A phenylalanine flanked by two prolines sits in a loop of our target, a bacterial adenine methyltransferase. It belongs to a site built mostly from loops, and against that site we compare variants of a 94-residue helical minibinder. Every structure and binding effect here is computed, not measured.

The target: MNAALFSSKKMDYCTPQAFFDALNREFHFTLDAAATAKSAKCPAYYTPETDGLKSPWKVAEGAVFCNPPYGREVGKWVRKAYEEAQGGATVVLLIPARTDTTYFHDYIYGKAEIRFIRGRLRFTDEEGNAYAPAPFPSMVVVYNGEKEVQT

The starting binder: MSKEEKLEKKIEKALKLFLEWMVREAAKILEEDPEKTELDLDKFFRMVEEKMKEAGITEEEYRETKDEVEGVAMEIIFIIWFQLAAIRKEKAKQ

Co-folded model of the target and the binder:
């Protein structure tokens, strides 16, 4: 078994629709930065082919939603979200609540609003069928498009 | 082989060793606590570190790659966790 197999396998843990809808009422998402045509929660979205890590997240109005792949590159997605917010985007990430990582301390702690999710999310397949509850806690990370991180 | 290619091979070995351990751990969970709803992620990440050492990853290399390797390990944990859920569902039909 090699690591490339896991990175290419079905790792689509789609955001539960009701959970997305609740955030969407607050933030009014217009871009889904990490999606597929089947999983996208917004009319505008990036896919693995169009690559949200290398694409601009600037939107004319509303906010950017990002439930990235949780594998090897989560830290790159967090950094991308932070950098896009420094450029004026409002960005909302849904990621595992791992507080001991370099990317948490470099780009999240003291730099974003953090909302720890009570309980365990039930991510879905691309058809909306819920899996078992996730074996990890989740957090929502909010960058409000402000450049200033003064303390 | 380049320094980066050698490190990648060590990471692949570590993840293979961790996967083999996780399969045995999943078998124990099914036998001993089939209703289990939470995992001790600290236990699993300690095992990832041990497999990285076993694969020849140095302390400096570990610090450089820990977040990425644990990200892949999290995906392994997801796959196995959902396989356990599917097995529990099949047993409930009997």
């Amino acid at each position: 078994m090699n690591a490339a197999l896991f990175s290419s396998k079905k790792m689509d843990y789609c955001t539960p629709q009701a959970f997305f809808d609740a955030l969407n009422r607050e933030f009014h998402f217009t871009l889904d930065a990490a999606a597929t045509a089947k999983s996208a929660k917004c009319p505008a979205y990036y896919t693995p082919e169009t690559d949200g890590l290398k694409s601009p997240w600037k939107v004319a109005e509303g906010a950017v939603f990002c439930n990235p792949p949780y594998g090897r590159e989560v830290g790159k997605w967090v950094r991308k979200a932070y950098e896009e917010a420094q450029g004026g985007a409002t960005v909302v990430l849904l990621i595992p609540a791992r507080t001991d990582t370099t990317y948490f301390h470099d780009y999240i702690y003291g730099k974003a609003e953090i909302r720890f999710i009570r309980g365990r999310l039930r991510f879905t397949d691309e058809e909306g069928n819920a899996y078992a509850p996730a074996p990890f806690p989740s957090m929502v990370v909010v960058y409000n498009g402000e450049k200033e991180v003064q303390t | 082989m380049s320094k980066e290619e050698k490190l990648e091979k060590k990471i692949e070995k570590a993840l293979k060793l961790f996967l083999e351990w996780m399969v045995r751990e999943a078998a124990k969970i099914l036998e001993e606590d089939p209703e289990k709803t939470e995992l001790d992620l600290d236990k699993f990440f300690r095992m990832v570190e041990e497999k990285m050492k076993e694969a020849g990853i140095t302390e400096e290399e570990y610090r450089e790659t820990k977040d990425e390797v644990e990200g892949v390990a999290m995906e392994i944990i997801f796959i196995i966790w959902f396989q356990l859920a599917a097995i529990r569902k099949e047993k409930a039909k009997q």

That phenylalanine is target F136. The binder's third helix makes most of the contacts, reaching from the target's charged R72, R98 and D100 to its Y13, P135 and F136. Each step mutates the best design so far, which I'll call the template.

We begin in helix 3. The D67Y/E70Y/G71M variant is predicted to bind the target far worse. In the template, binder D67 hydrogen-bonds to target T102, binder E70 forms a salt bridge with target R98, and binder G71 skims the target's Y70–R72 loop. The variant cannot be reliably placed on the target. Losing the acids or adding bulk could be responsible, but this step cannot separate them.

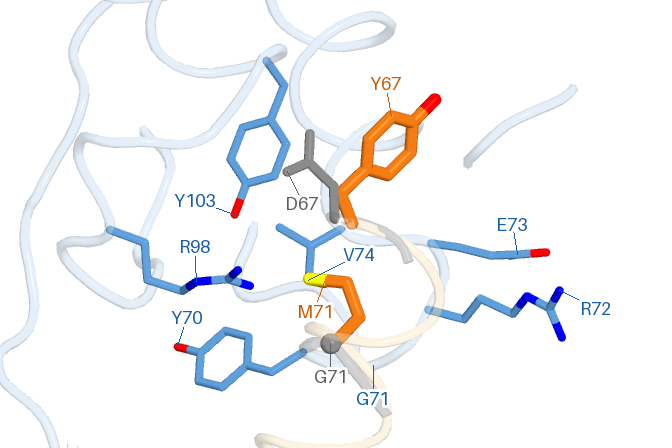
Binder D67Y and G71M are laid onto the template's pose near target Y70, R72, R98 and Y103, with old side chains gray, new ones orange and target residues blue. Throughout, dashed lines are the polar contacts of just the one model drawn; the discussion ignores those that don't recur across predictions.

D67L alone, compared with the template, produces far looser predicted binding. Again, no dependable pose emerges. The binder's aspartate rests against target T101 and hydrogen-bonds to both the backbone and side chain of T102. Leucine's side chain can make neither bond, which suggests that this polar contact anchors helix 3.

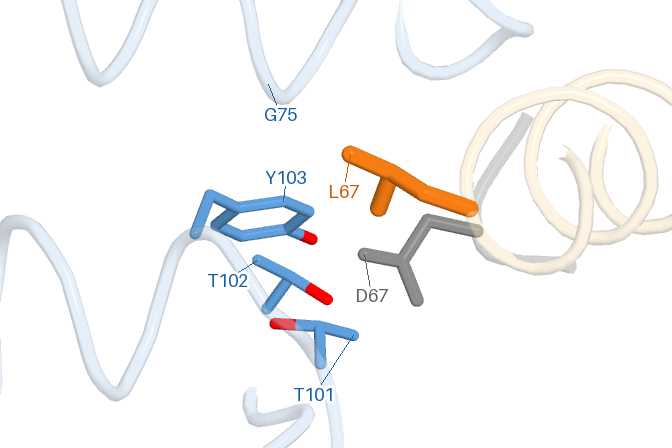
Binder D67L is shown with target T101, T102 and Y103.

I'd call F78M a big winner for predicted binding. The binder's phenylalanine, on helix 3, lies against target Y13, P135 and F136. Methionine keeps those partners and adds target Y70, while binder F82 gains target A134 and P135. A flexible hydrophobic chain probably fits among these rings better than another rigid ring does. F78M joins the template.

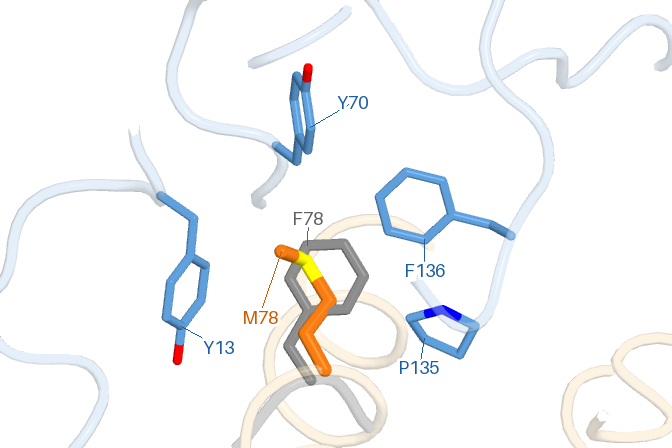
Binder F78M is shown among target Y13, Y70, P135 and F136.

The I79N variant is expected to bind about as well. On helix 3, isoleucine's packing against target L5 and F6 gives way to a hydrogen bond with the F6 backbone. Elsewhere, binder helix 1 gains contacts with target A3 and F6, while binder W81 loses its hydrogen bond to target P133. The exchanges seem to cancel, and the template stays.

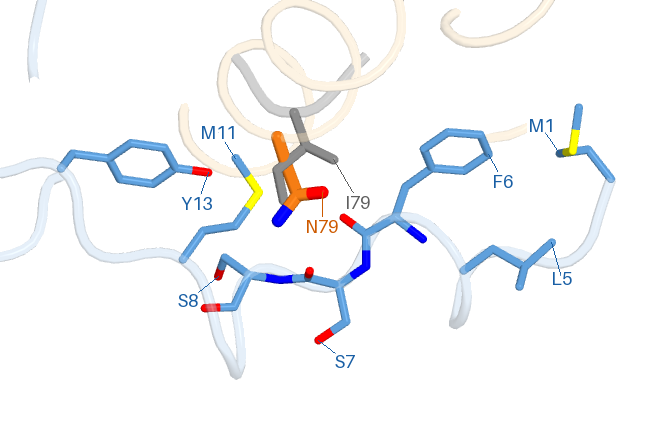
Binder I79N is shown near target L5, F6, M11 and Y13.

Set against the template, G71L/V72Q/I79F produces much looser modelled binding. Binder L71 presses on target R72 and V74, where glycine made little contact. Binder Q72 meets target R72 as valine did, and binder F79 reaches target F6, K9 and M11. Meanwhile, binder E75 loses target Y70. Extra bulk may disturb how helix 3 sits, though I can't blame any single mutation.

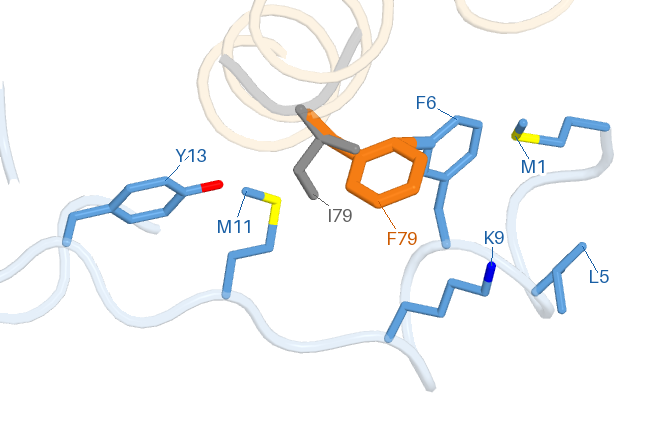
Binder I79F is shown near target L5, F6, K9 and M11.

I'd call L19V a loser for predicted binding. In binder helix 1, leucine touches target N2, whereas valine touches target F6, and binder I76 loses its own contact with F6. The shorter, beta-branched side chain may fit the target's N-terminal segment less well, and valine is also less comfortable in a helix.

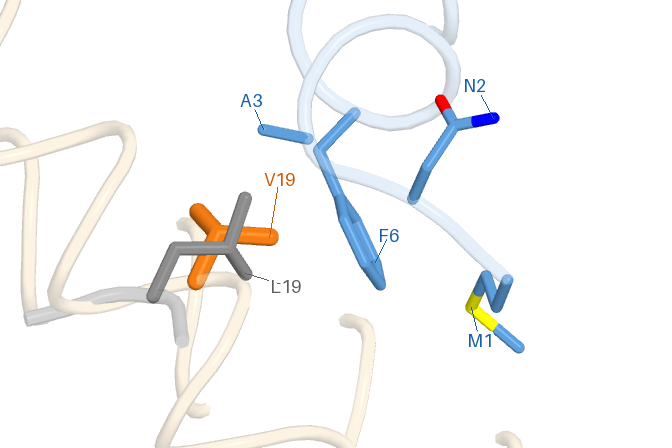
Binder L19V is shown with target M1, N2, A3 and F6.

The K91R variant binds about as well in the computation. Near the end of binder helix 3, neither side chain keeps a lasting contact with the target, and the charge is unchanged. We keep the lysine.

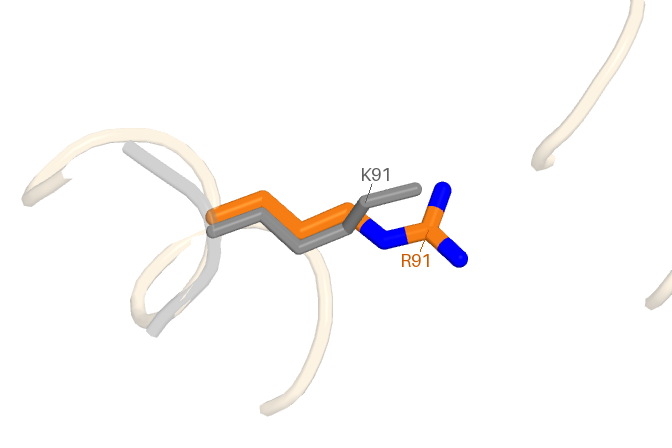
Binder K91R is shown with no target residue close enough to draw.

I77G, compared with the template, produces tighter predicted binding. The binder's isoleucine leans on target P135, which glycine only grazes, and binder W81 loses its hydrogen bond to target P133. But binder L39, in a loop, and F44, in helix 2, now reach target F136, and binder L19 meets target L5. Glycine usually costs helix stability, yet here it may make room for the target's loop to settle in. I77G is carried forward.

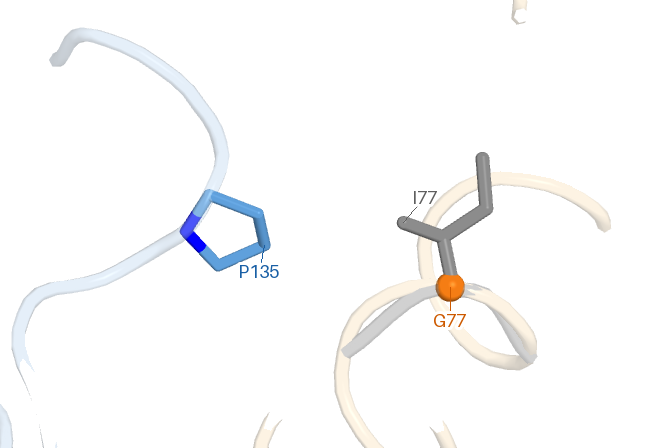
Binder I77G is shown beside target P135.

I'd call G71A/V72G/I79N a winner for modelled binding. Binder A71 still only brushes the target, and binder G72 gives up valine's packing on target R72, which binder L15 now contacts. Binder N79 keeps isoleucine's contact with target M11, hydrogen-bonds to the backbone of target K9, and uses its own backbone to bond with target Y13. I79N alone was neutral on an earlier template, so I can credit only the combination. All three enter the template.

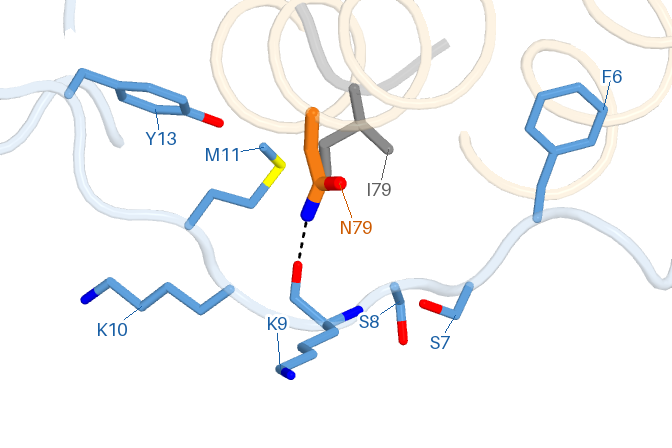
Binder I79N is shown with the target's F6–M11 loop and Y13.

The I11Y variant is predicted to bind worse. In binder helix 1, isoleucine only just reaches target R72, and tyrosine finds no consistent partner. Binder L15, A26 and F45 lose target R72, F6 and F136 respectively, although binder E35 gains a salt bridge to target R122. The effect looks indirect, perhaps through altered packing between the binder's helices.

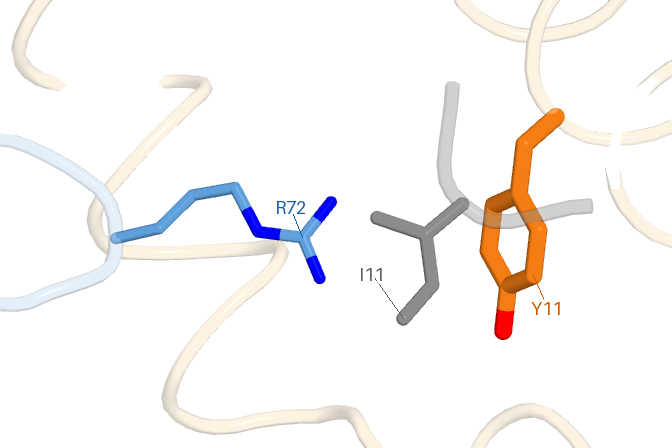
Binder I11Y is shown with target R72.

Relative to the template, G77Y produces looser computed binding. The tyrosine restores packing against target P135, but binder L39, L41 and F44 all lose target F136. Both isoleucine and tyrosine trail glycine here, so I infer that open space is worth more than a direct contact at this position.

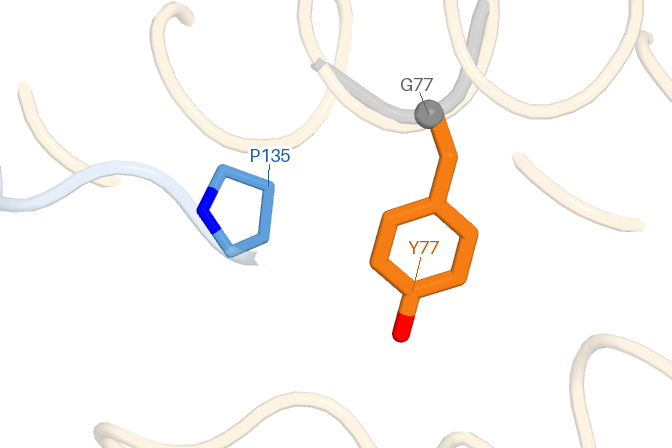
Binder G77Y is shown beside target P135.

I'd call V23E/A27K/N79A neutral for predicted binding. In helix 1, binder E23 keeps target F6 but drops A3, and binder position 27 switches from target M1 to L5. Binder A79 loses the bond to target K9 while retaining target M11 and the backbone bond to target Y13. The asparagine side chain may be dispensable, unless the other mutations compensate. The template is unchanged.

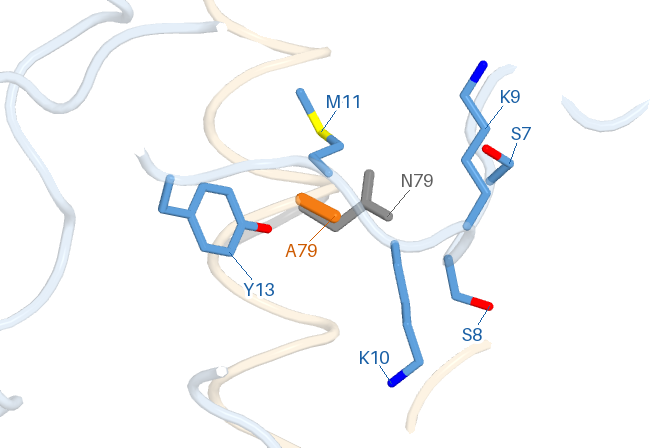
Binder N79A is shown near target K9, M11 and Y13.

The E31D/K66G/F82L variant is expected to bind about as well. Shortening binder E31 loses target M1. Removing the binder's K66 side chain sacrifices a salt bridge with target D100, but also ends a close approach to the like-charged target R98, perhaps an even trade. Binder L82 keeps target M11, Y13, Y131 and A132 while giving up A134 and P135. None of these mutations is adopted.

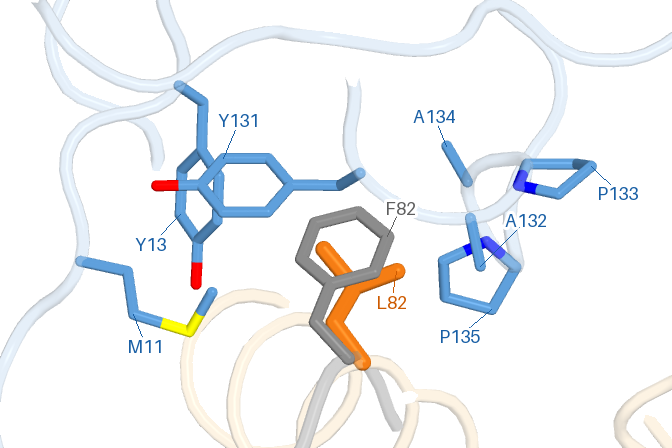
Binder F82L is shown with target M11, Y13 and the Y131–P135 loop.

E8Y/E70W/I87W, compared with the template, produces looser predicted binding. The salt bridges from binder E8 to target R72 and from binder E70 to target R98 give way to aromatic packing, and binder K66 swaps its bridge with target D100 for a backbone hydrogen bond. Binder W87 retains target L5 and F6 and adds a bond to the L5 backbone. Lost charge pairing is a plausible cause, though no mutation is isolated.

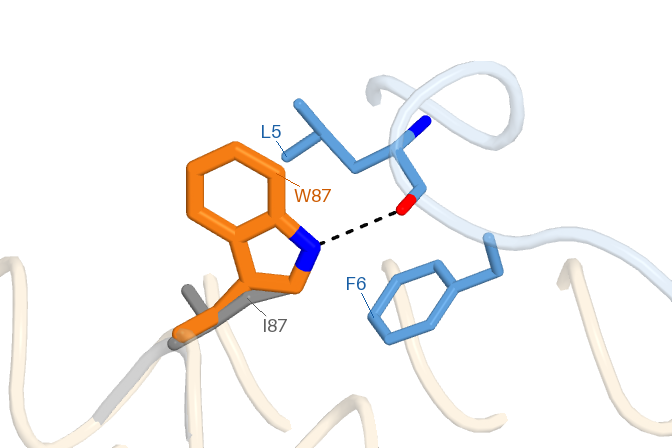
Binder I87W is shown with target L5 and F6.

I'd call A27I/F45I/A71I a loser for modelled binding. Binder I27 extends its contact from target M1 to N2 and A3. In helix 2, binder F45 lay against target R98 and F136, but isoleucine scarcely reaches R98. Binder I71 pushes against target G71, V74 and R98, where alanine sat lightly. Either the missing ring or the added bulk could explain the result.

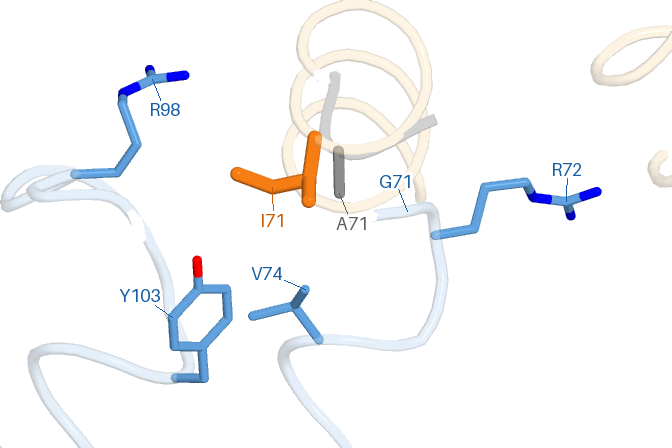
Binder A71I is shown with target G71, R72, V74, R98 and Y103.

The best design overall carries G71A/V72G/I77G/F78M/I79N. It is predicted to bind far better than the start, with a confidently modelled interface.

Its sequence: MSKEEKLEKKIEKALKLFLEWMVREAAKILEEDPEKTELDLDKFFRMVEEKMKEAGITEEEYRETKDEVEAGAMEIGMNIWFQLAAIRKEKAKQ

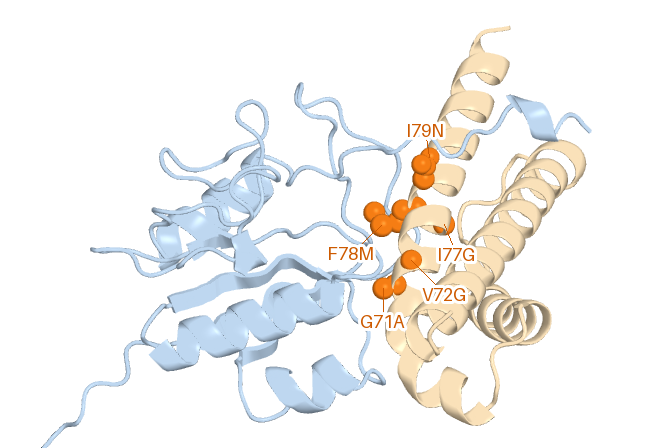
The whole final complex is shown with the target pale blue, the binder pale orange and side chains that differ from the start as orange spheres.

So what does this target want? The predictions favor a polar anchor on helix 3, above all binder D67 bonded to target T102. With less direct evidence, they also favor acids at binder positions 8 and 70, facing target R72 and R98.

Around target P135 and F136, they favor flexible methionine at binder position 78, a hydrophobic residue at 82, and glycine at 77, which seems to let binder L39, L41, F44 and F45 gather around F136. Toward the target's N-terminus, binder position 19 prefers leucine to valine, while 79 accepts asparagine and apparently alanine.

On the binder, they argue against replacing the D67 anchor with a hydrophobic residue, putting tyrosine at 11, or filling the space at 77. Position 71 is probably best kept small too, since every variant with a large residue there fares worse, although always alongside other mutations.